# Substitutions in a nanobody against a Chitinophagaceae DUF6922 protein

A tyrosine on one helix of the target, a DUF6922 domain-containing protein from Chitinophagaceae, touches all three CDR loops of the starting nanobody. No binding has been measured, so every structure and outcome here is a computational prediction.

Target: MVPNLDKGLFWDWRYDEVDWQKTYRSVIERVLERGTKQEWEEIIRFYGMPKIVTALKDEIKFLPDYIIEEVSSYFNIRKEEMACFIRKQSRKGQWI

Starting nanobody: QVQLVESGGGVVQPGRSLRLSCAASGFTSPIYAMGWYRQAPGKQRELVARIGERFGVTNYADSVKGRFTISRDNSKNTMYLQMNSLKPEDTAVYYCAAIAGGGWGDRFTHWGQGTQVTVSS

Computed backbone of the complex, before any changes:
Amino acid sequence: MVPNLDKGLFWDWRYDEVDWQKTYRSVIERVLERGTKQEWEEIIRFYGMPKIVTALKDEIKFLPDYIIEEVSSYFNIRKEEMACFIRKQSRKGQWI
Amino acid sequence: QVQLVESGGGVVQPGRSLRLSCAASGFTSPIYAMGWYRQAPGKQRELVARIGERFGVTNYADSVKGRFTISRDNSKNTMYLQMNSLKPEDTAVYYCAAIAGGGWGDRFTHWGQGTQVTVSS
Repeated sequence: MVPNLDKGLFWDWRYDEVDWQKTYRSVIERVLERGTKQEWEEIIRFYGMPKIVTALKDEIKFLPDYIIEEVSSYFNIRKEEMACFIRKQSRKGQWI
Repeated sequence: QVQLVESGGGVVQPGRSLRLSCAASGFTSPIYAMGWYRQAPGKQRELVARIGERFGVTNYADSVKGRFTISRDNSKNTMYLQMNSLKPEDTAVYYCAAIAGGGWGDRFTHWGQGTQVTVSS
């Protein structure tokens, strides 16, 4: 199935060729950074909370600081548990 | 032309209050987050407070929690920092910052010129 997400979020992808189940990490990352509140709800509906939480903790390595704050608050996950935060601490002075 | 203009700085005695303002103008794209940073002499610039547009999520430095409050007035495109119970260690130049879009993939941090806050007897 296909998640209900604005095509404009993925302007730099071959949208019709996206495997939404295999590319979940990149889709989640893009929606967290650029999506609306409703699109945040849609990725939860489409992927399920366990997959999103696992991706945040173990797989998504790059989010801007203000997004990390939003994600931590929204999902009730400590920043210290998130892969992107851990990566920034270990690579001091490098930002994305 | 994008501008962030801070105001409200000054010299005050410990325990007193100040309210900083940051007026944003010239932005053609949405502002996604705004915040206050400060830099004391000989120290690195540090985050004081930030507020996101999407959810209104605030973040404060531990040293200011419970004393400072960040807020926005979207009708005036202005951000405020209410600083209560000021301490000498709050002495610094305070900078307004905004994260705004510049296309699909581009988000940029814009900085004001800063306003001096001095807390001294």

Numbering runs sequentially along each chain. The tyrosine is target Y66, and its helix also carries the acidic D65, E69 and E70. A second stretch of the target, from V31 to W40, supplies much of the remaining site. Each variant is compared with the baseline, meaning the best design so far.

## 1. Y32R and W104Y

Binder Y32 in CDR1 rests on target Y66, and W104 in CDR3 on target G8 and W11. Replacing both is predicted to be advantageous, and this becomes the baseline.

The pose shifts. R32 lies against target Y66 and R34, Y104 keeps target W11, and the backbones of binder G101 and G102 gain hydrogen bonds to target R34. These bonds may outweigh the repulsion between the arginines.

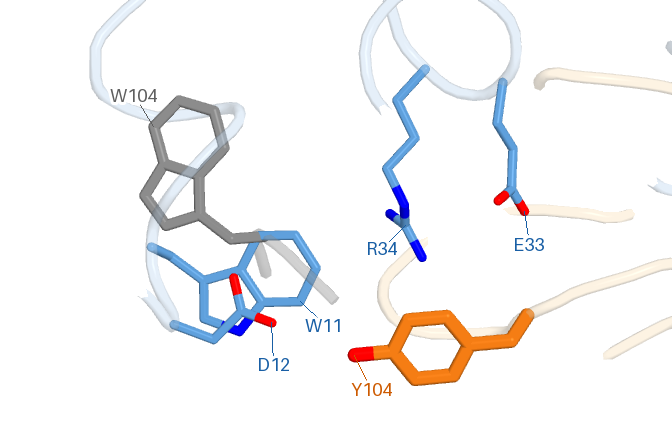
W104Y near target W11, D12, E33 and R34 (blue), with the old side chain (gray) overlaid on the pose of the new (orange). In every panel, a dashed line is a polar contact in that particular model; only those that persist from model to model count as bonds in the text.

## 2. R32D and V57K

Binder R32 contacts target R34 and Y66, while V57 in CDR2 sits against target E69 and E70. The variant scores far below the baseline.

No reliable pose emerges. Both new charges look complementary to their target neighbours, so the earlier contacts do not explain the loss.

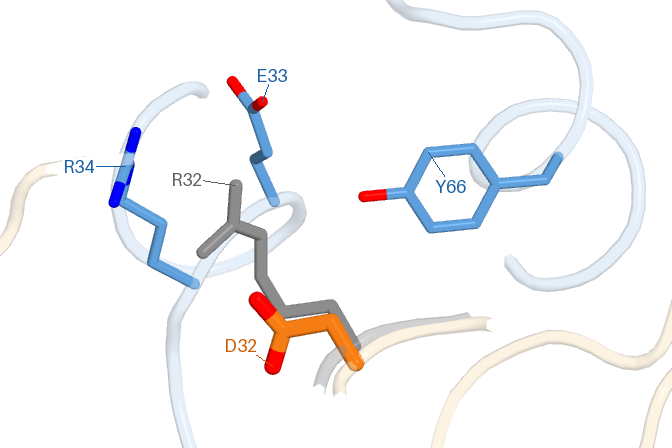
R32D overlaid on the earlier pose, beside target E33, R34 and Y66.

## 3. R50W and Y104Q

Binder R50 in CDR2 leans on target Y66, and Y104 on target W11. Predicted binding is weaker.

W50 reaches target Y66, E69, W95 and I96, but Q104 finds no stable partner, and binder G101 and G103 lose their bonds to target R34. The extra packing apparently cannot make up for a looser CDR3.

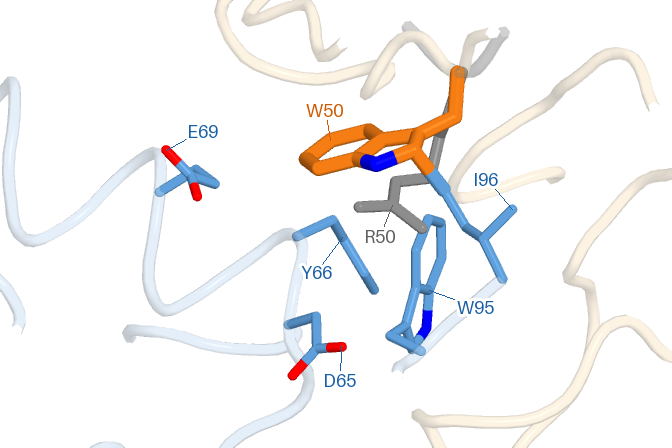
R50W among target D65, Y66, E69, W95 and I96.

## 4. F55M and G101P

Binder F55 in CDR2 nestles among target K37, W40, E70 and Y74, and the G101 backbone bonds to target R34. The predicted effect is negative.

M55 gives up target K37, and P101 makes no lasting contact. Methionine may cover this patch less well than a flat ring, and proline may restrict the loop shape needed for the bond.

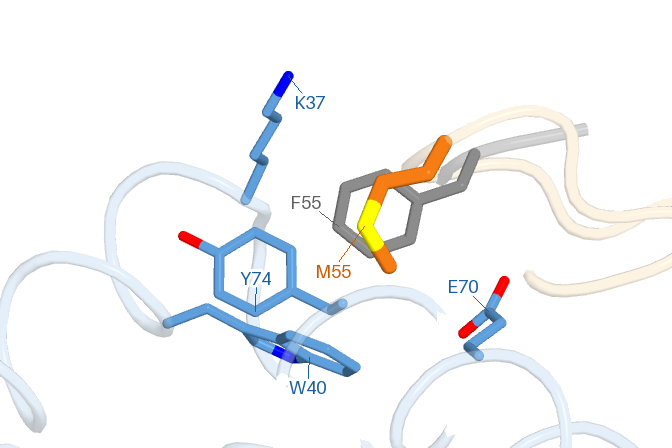
F55M with target K37, W40, E70 and Y74.

## 5. A33N and R54H

Binder A33 in CDR1 touches target Y66. R54 in CDR2 hydrogen-bonds to the target backbone at L32, E33 and G35, lies against T36 and W40, and forms a salt bridge with E70. The pair is predicted to be severely damaging.

The nanobody cannot be placed with confidence. Histidine is shorter than arginine and mostly neutral, so it probably cannot sustain that network, though N33 may contribute too.

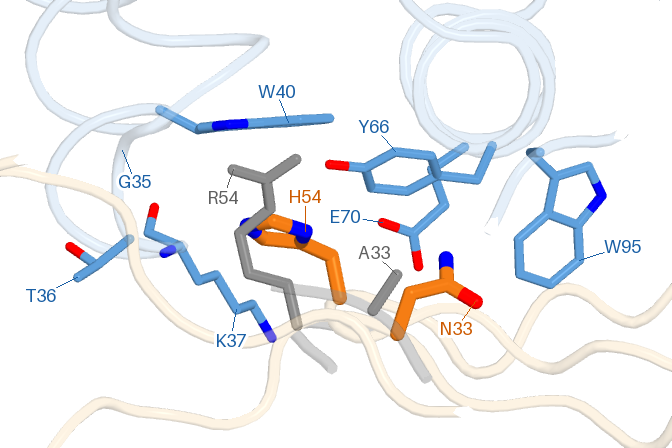
R54H and A33N, with target residues including G35, W40, Y66 and E70.

## 6. A33V and N59H

Binder A33 sits on target Y66, while N59 in CDR2 only grazes target E69. This variant scores above the baseline, and both substitutions carry forward.

V33 stays on target Y66. H59 packs against and hydrogen-bonds to target E69, which also gains a salt bridge from binder R50. The benefit could come from more hydrophobic surface on the tyrosine, better pairing of the glutamate, or both.

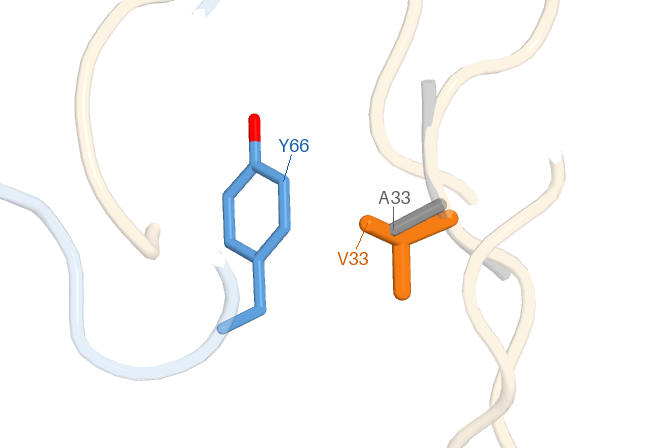
A33V beside target Y66.

## 7. R32Y and F55Y

Binder R32 now lies against target R34, and F55 still occupies the patch around target W40 and Y74. With tyrosine at both positions, predicted binding is much weaker.

There is no dependable pose to inspect. The added hydroxyl at 55 may be hard to accommodate, but its effect cannot be separated from the reversion at 32.

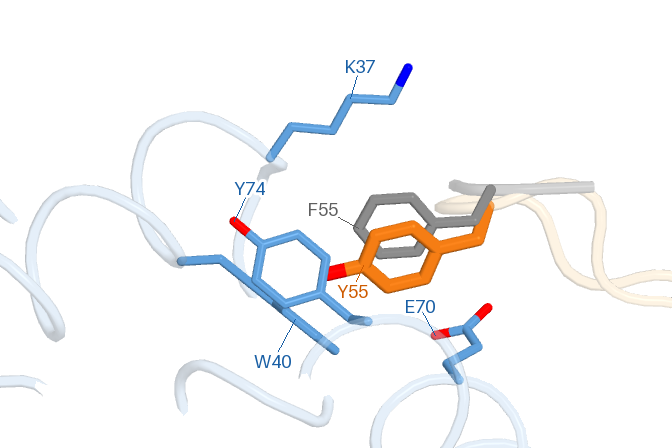
F55Y overlaid on the earlier pose, with target K37, W40, E70 and Y74.

## 8. Y104K and D106Y

In this baseline, binder Y104 contacts target E33. D106, also in CDR3, sits against target P64 and the like-charged D65, bonds to the backbone of D65 and Y66, and forms a salt bridge with K88. The predicted effect is strongly negative.

In a shifted pose, K104 merely brushes target W11, and Y106 target R34. Losing the aspartate's polar anchor is a plausible cause, alongside the lost packing at 104.

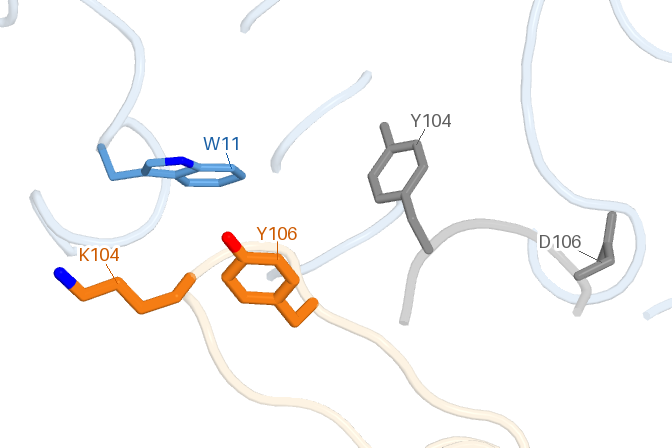
D106Y and Y104K with target W11, the old binder overlaid on the new pose.

## 9. R54Y and G103D

Binder R54 links the target backbone around G35 to E70, and the G103 backbone in CDR3 bonds to target R34. The result falls far below the baseline.

No convincing complex is predicted. Tyrosine lacks arginine's charge and multiple hydrogen-bond donors, which probably matters, and aspartate may also constrain the glycine-rich loop.

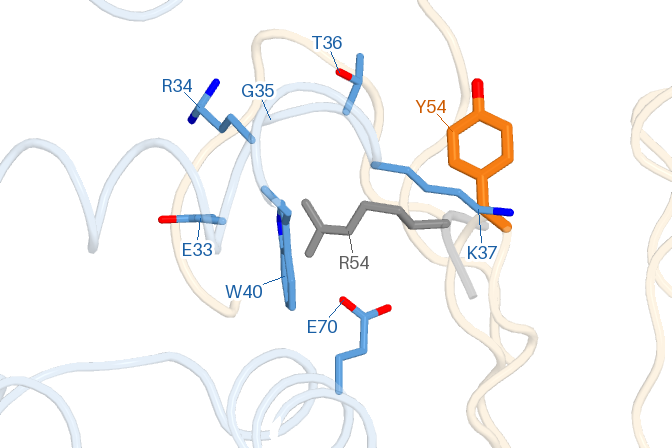
R54Y overlaid on the earlier pose, with target E33 through K37, W40 and E70.

## 10. R32Y and R54S

Binder R32 neighbours target R34, while R54 lies across target W40 and makes its backbone bonds and salt bridge. Predicted binding weakens sharply.

The placement is again uncertain. Serine is presumably too short to span the arginine's partners, although R32Y may share the blame.

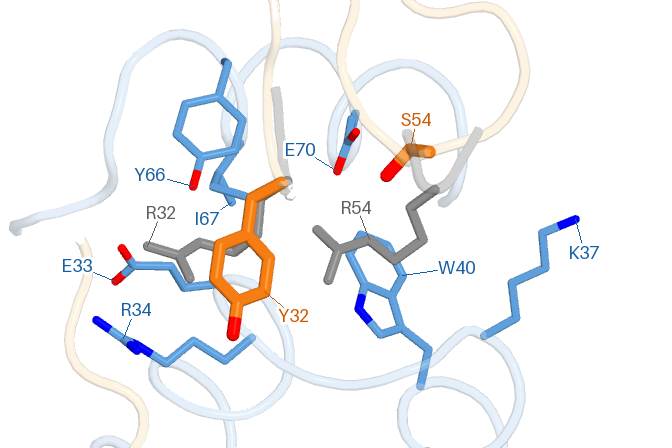
R54S and R32Y overlaid on the earlier pose, near target R34, W40, Y66 and E70.

## 11. R32Y and E53V

Binder R32 touches target R34, whereas E53 in CDR2 has no consistent target contact. Together these substitutions are predicted to be highly damaging.

Y32 settles on target Y66, V53 stays unengaged, and the pose shifts. Binder G101 and G102 lose the bonds to target R34 gained in variant 1, suggesting that residue 32 influences how CDR3 sits.

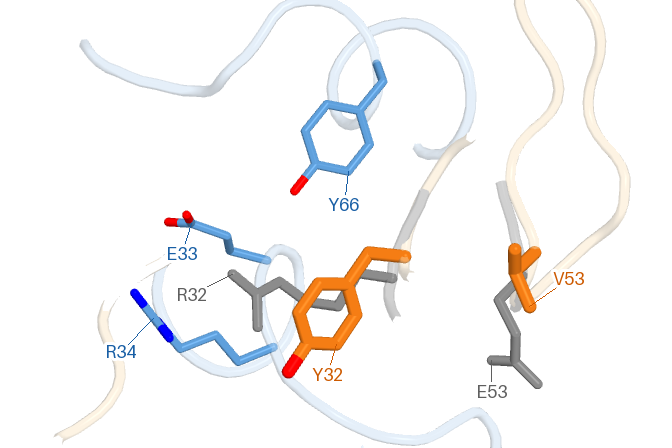
R32Y and E53V with target E33, R34 and Y66.

## 12. R32Y and H59N

Binder R32, beside target R34, and H59, bonded to target E69, both return to their starting residues. The variant scores below the baseline.

N59 keeps the hydrogen bond, while Y32 hardly reaches target Y66. The pose shifts and the same two glycine bonds disappear, which points toward position 32 without isolating it.

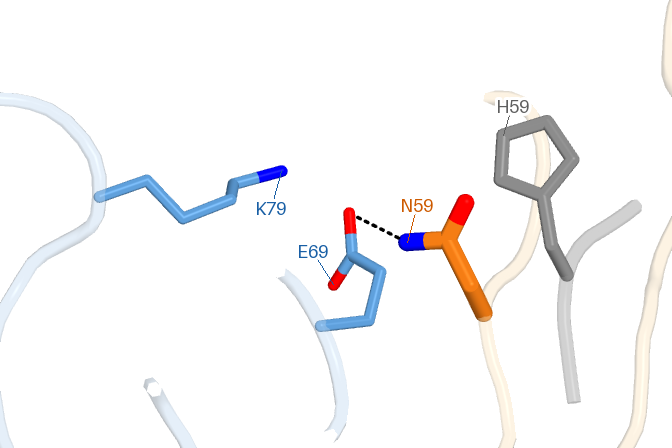
H59N with target E69 and K79.

## 13. G52T and G103Q

Binder G52 in CDR2 makes only marginal contact with target E70, and the G103 backbone bonds to target R34. Predicted binding is stronger, making this the new baseline.

T52 packs against target Y66 and E70 and hydrogen-bonds to the latter. The binder's F55 backbone also gains a bond to target E70, and R32 one to target Y66. Q103 only skims target R34, so threonine filling a gap is the likelier source of the gain.

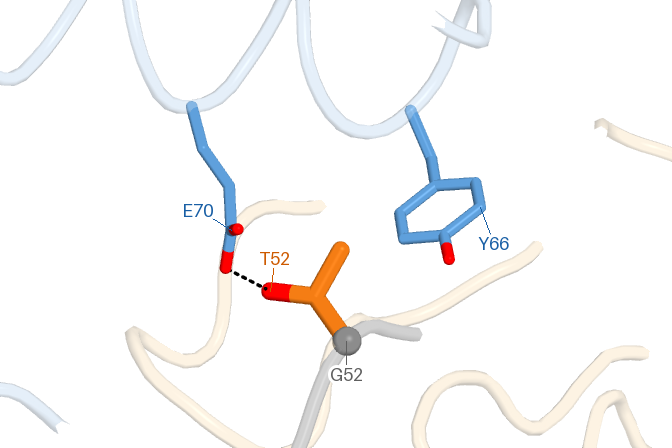
G52T with target Y66 and E70.

## 14. T52E and V57I

Binder T52 touches target Y66 and bonds to E70, while V57 rests on target E69 and E70. Here the predicted effect is negative.

E52 puts a negative charge near target E70, and I57 keeps only that glutamate as a contact. The pose shifts and binder V33 leaves target Y66, plausibly because the two carboxylates repel.

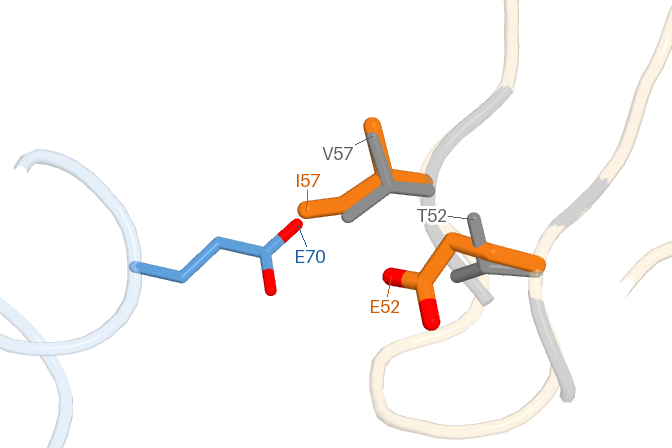
T52E and V57I near target E70, the old binder overlaid on the new pose.

## 15. H59R and G101E

Binder H59 hydrogen-bonds to target E69, and G101 now touches target R34 only lightly. The combination is predicted to be damaging.

Each new residue forms a salt bridge with that same partner. However, binder G102 loses its bond to target R34, and R32 its bond to target Y66. Surface salt bridges often yield little net energy, and these may not repay the disruption.

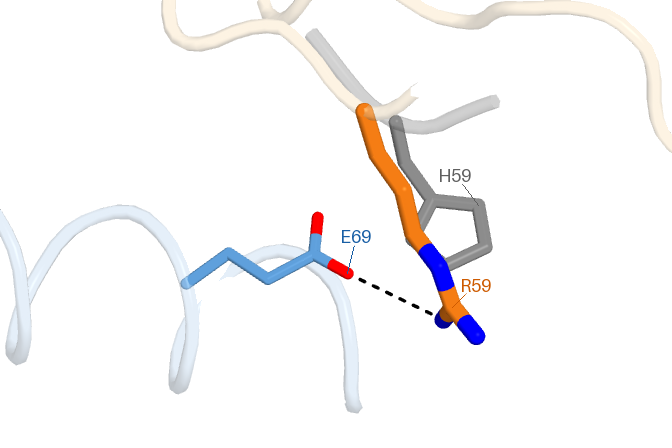
H59R beside target E69.

## 16. V33L and F55Y

Binder V33 lies on target Y66, and F55 against target K37, W40, E70 and Y74. Enlarging both leaves predicted binding far weaker.

No trustworthy pose results, as with the earlier F55Y variant. That repetition casts suspicion on the hydroxyl, though leucine could also crowd target Y66.

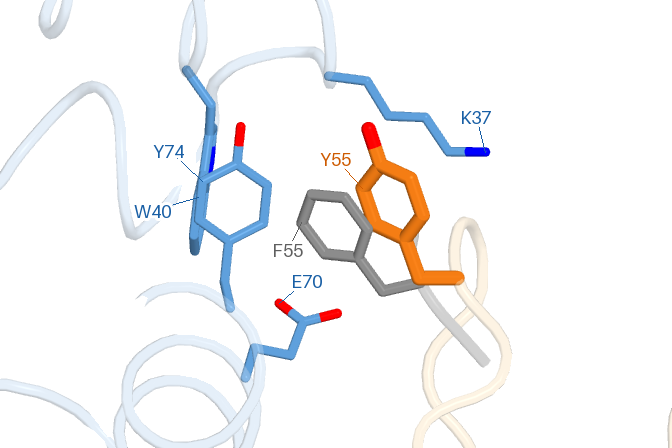
F55Y overlaid on the earlier pose, among target K37, W40, E70 and Y74.

## 17. R54H and V57T

Binder R54 bonds to the target backbone at L32 and G35 and pairs with E70, while V57 contacts target E69 and E70. The variant scores far below the baseline.

The binding mode is unresolved. Threonine is close to valine in shape, so losing the arginine seems the more probable cause.

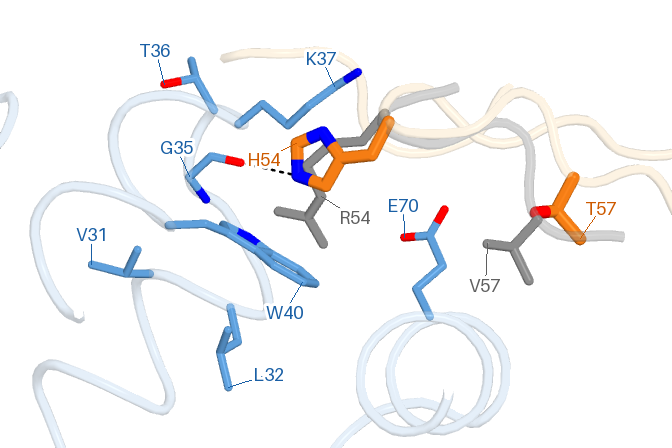
R54H and V57T, with target residues including L32, G35, W40 and E70.

## The resulting design

Variant 13 is the best overall. It carries Y32R, A33V, G52T, N59H, G103Q and W104Y, scores far above the start, and has a confidently predicted interface.

Final nanobody: QVQLVESGGGVVQPGRSLRLSCAASGFTSPIRVMGWYRQAPGKQRELVARITERFGVTHYADSVKGRFTISRDNSKNTMYLQMNSLKPEDTAVYYCAAIAGGQYGDRFTHWGQGTQVTVSS

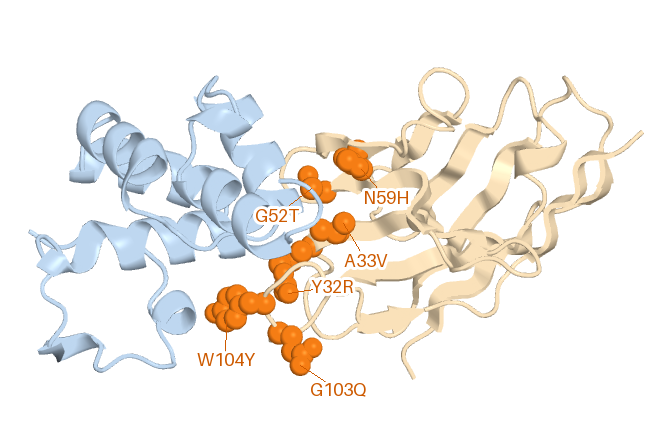
The final complex, with the target pale blue, the binder pale orange and side chains that differ from the start as orange spheres.

## What this target wants from a binder

Substitutions always came in pairs, so preferences at single positions are inferences. In CDR2, the predictions favor arginine at 54 to link the target backbone with E70, and phenylalanine at 55 against target W40 and Y74. Along the target's E69 and E70, they favor a small hydrogen-bonding threonine at 52, valine at 57, histidine at 59 and arginine at 50.

Target Y66 is best served by aliphatic packing from binder V33 and I99 and a hydrogen bond from R32, despite that arginine's proximity to target R34. In CDR3, the predictions favor glycines at 101 and 102 that let the backbone approach target R34, tyrosine at 104, and aspartate at 106 to pair with target K88.

The predictions argue against replacing binder R54, putting tyrosine at 32 or 55, or placing an acid at 52. They also discourage adding a charge simply because an opposite one is nearby, since that can come at the cost of existing hydrogen bonds and packing.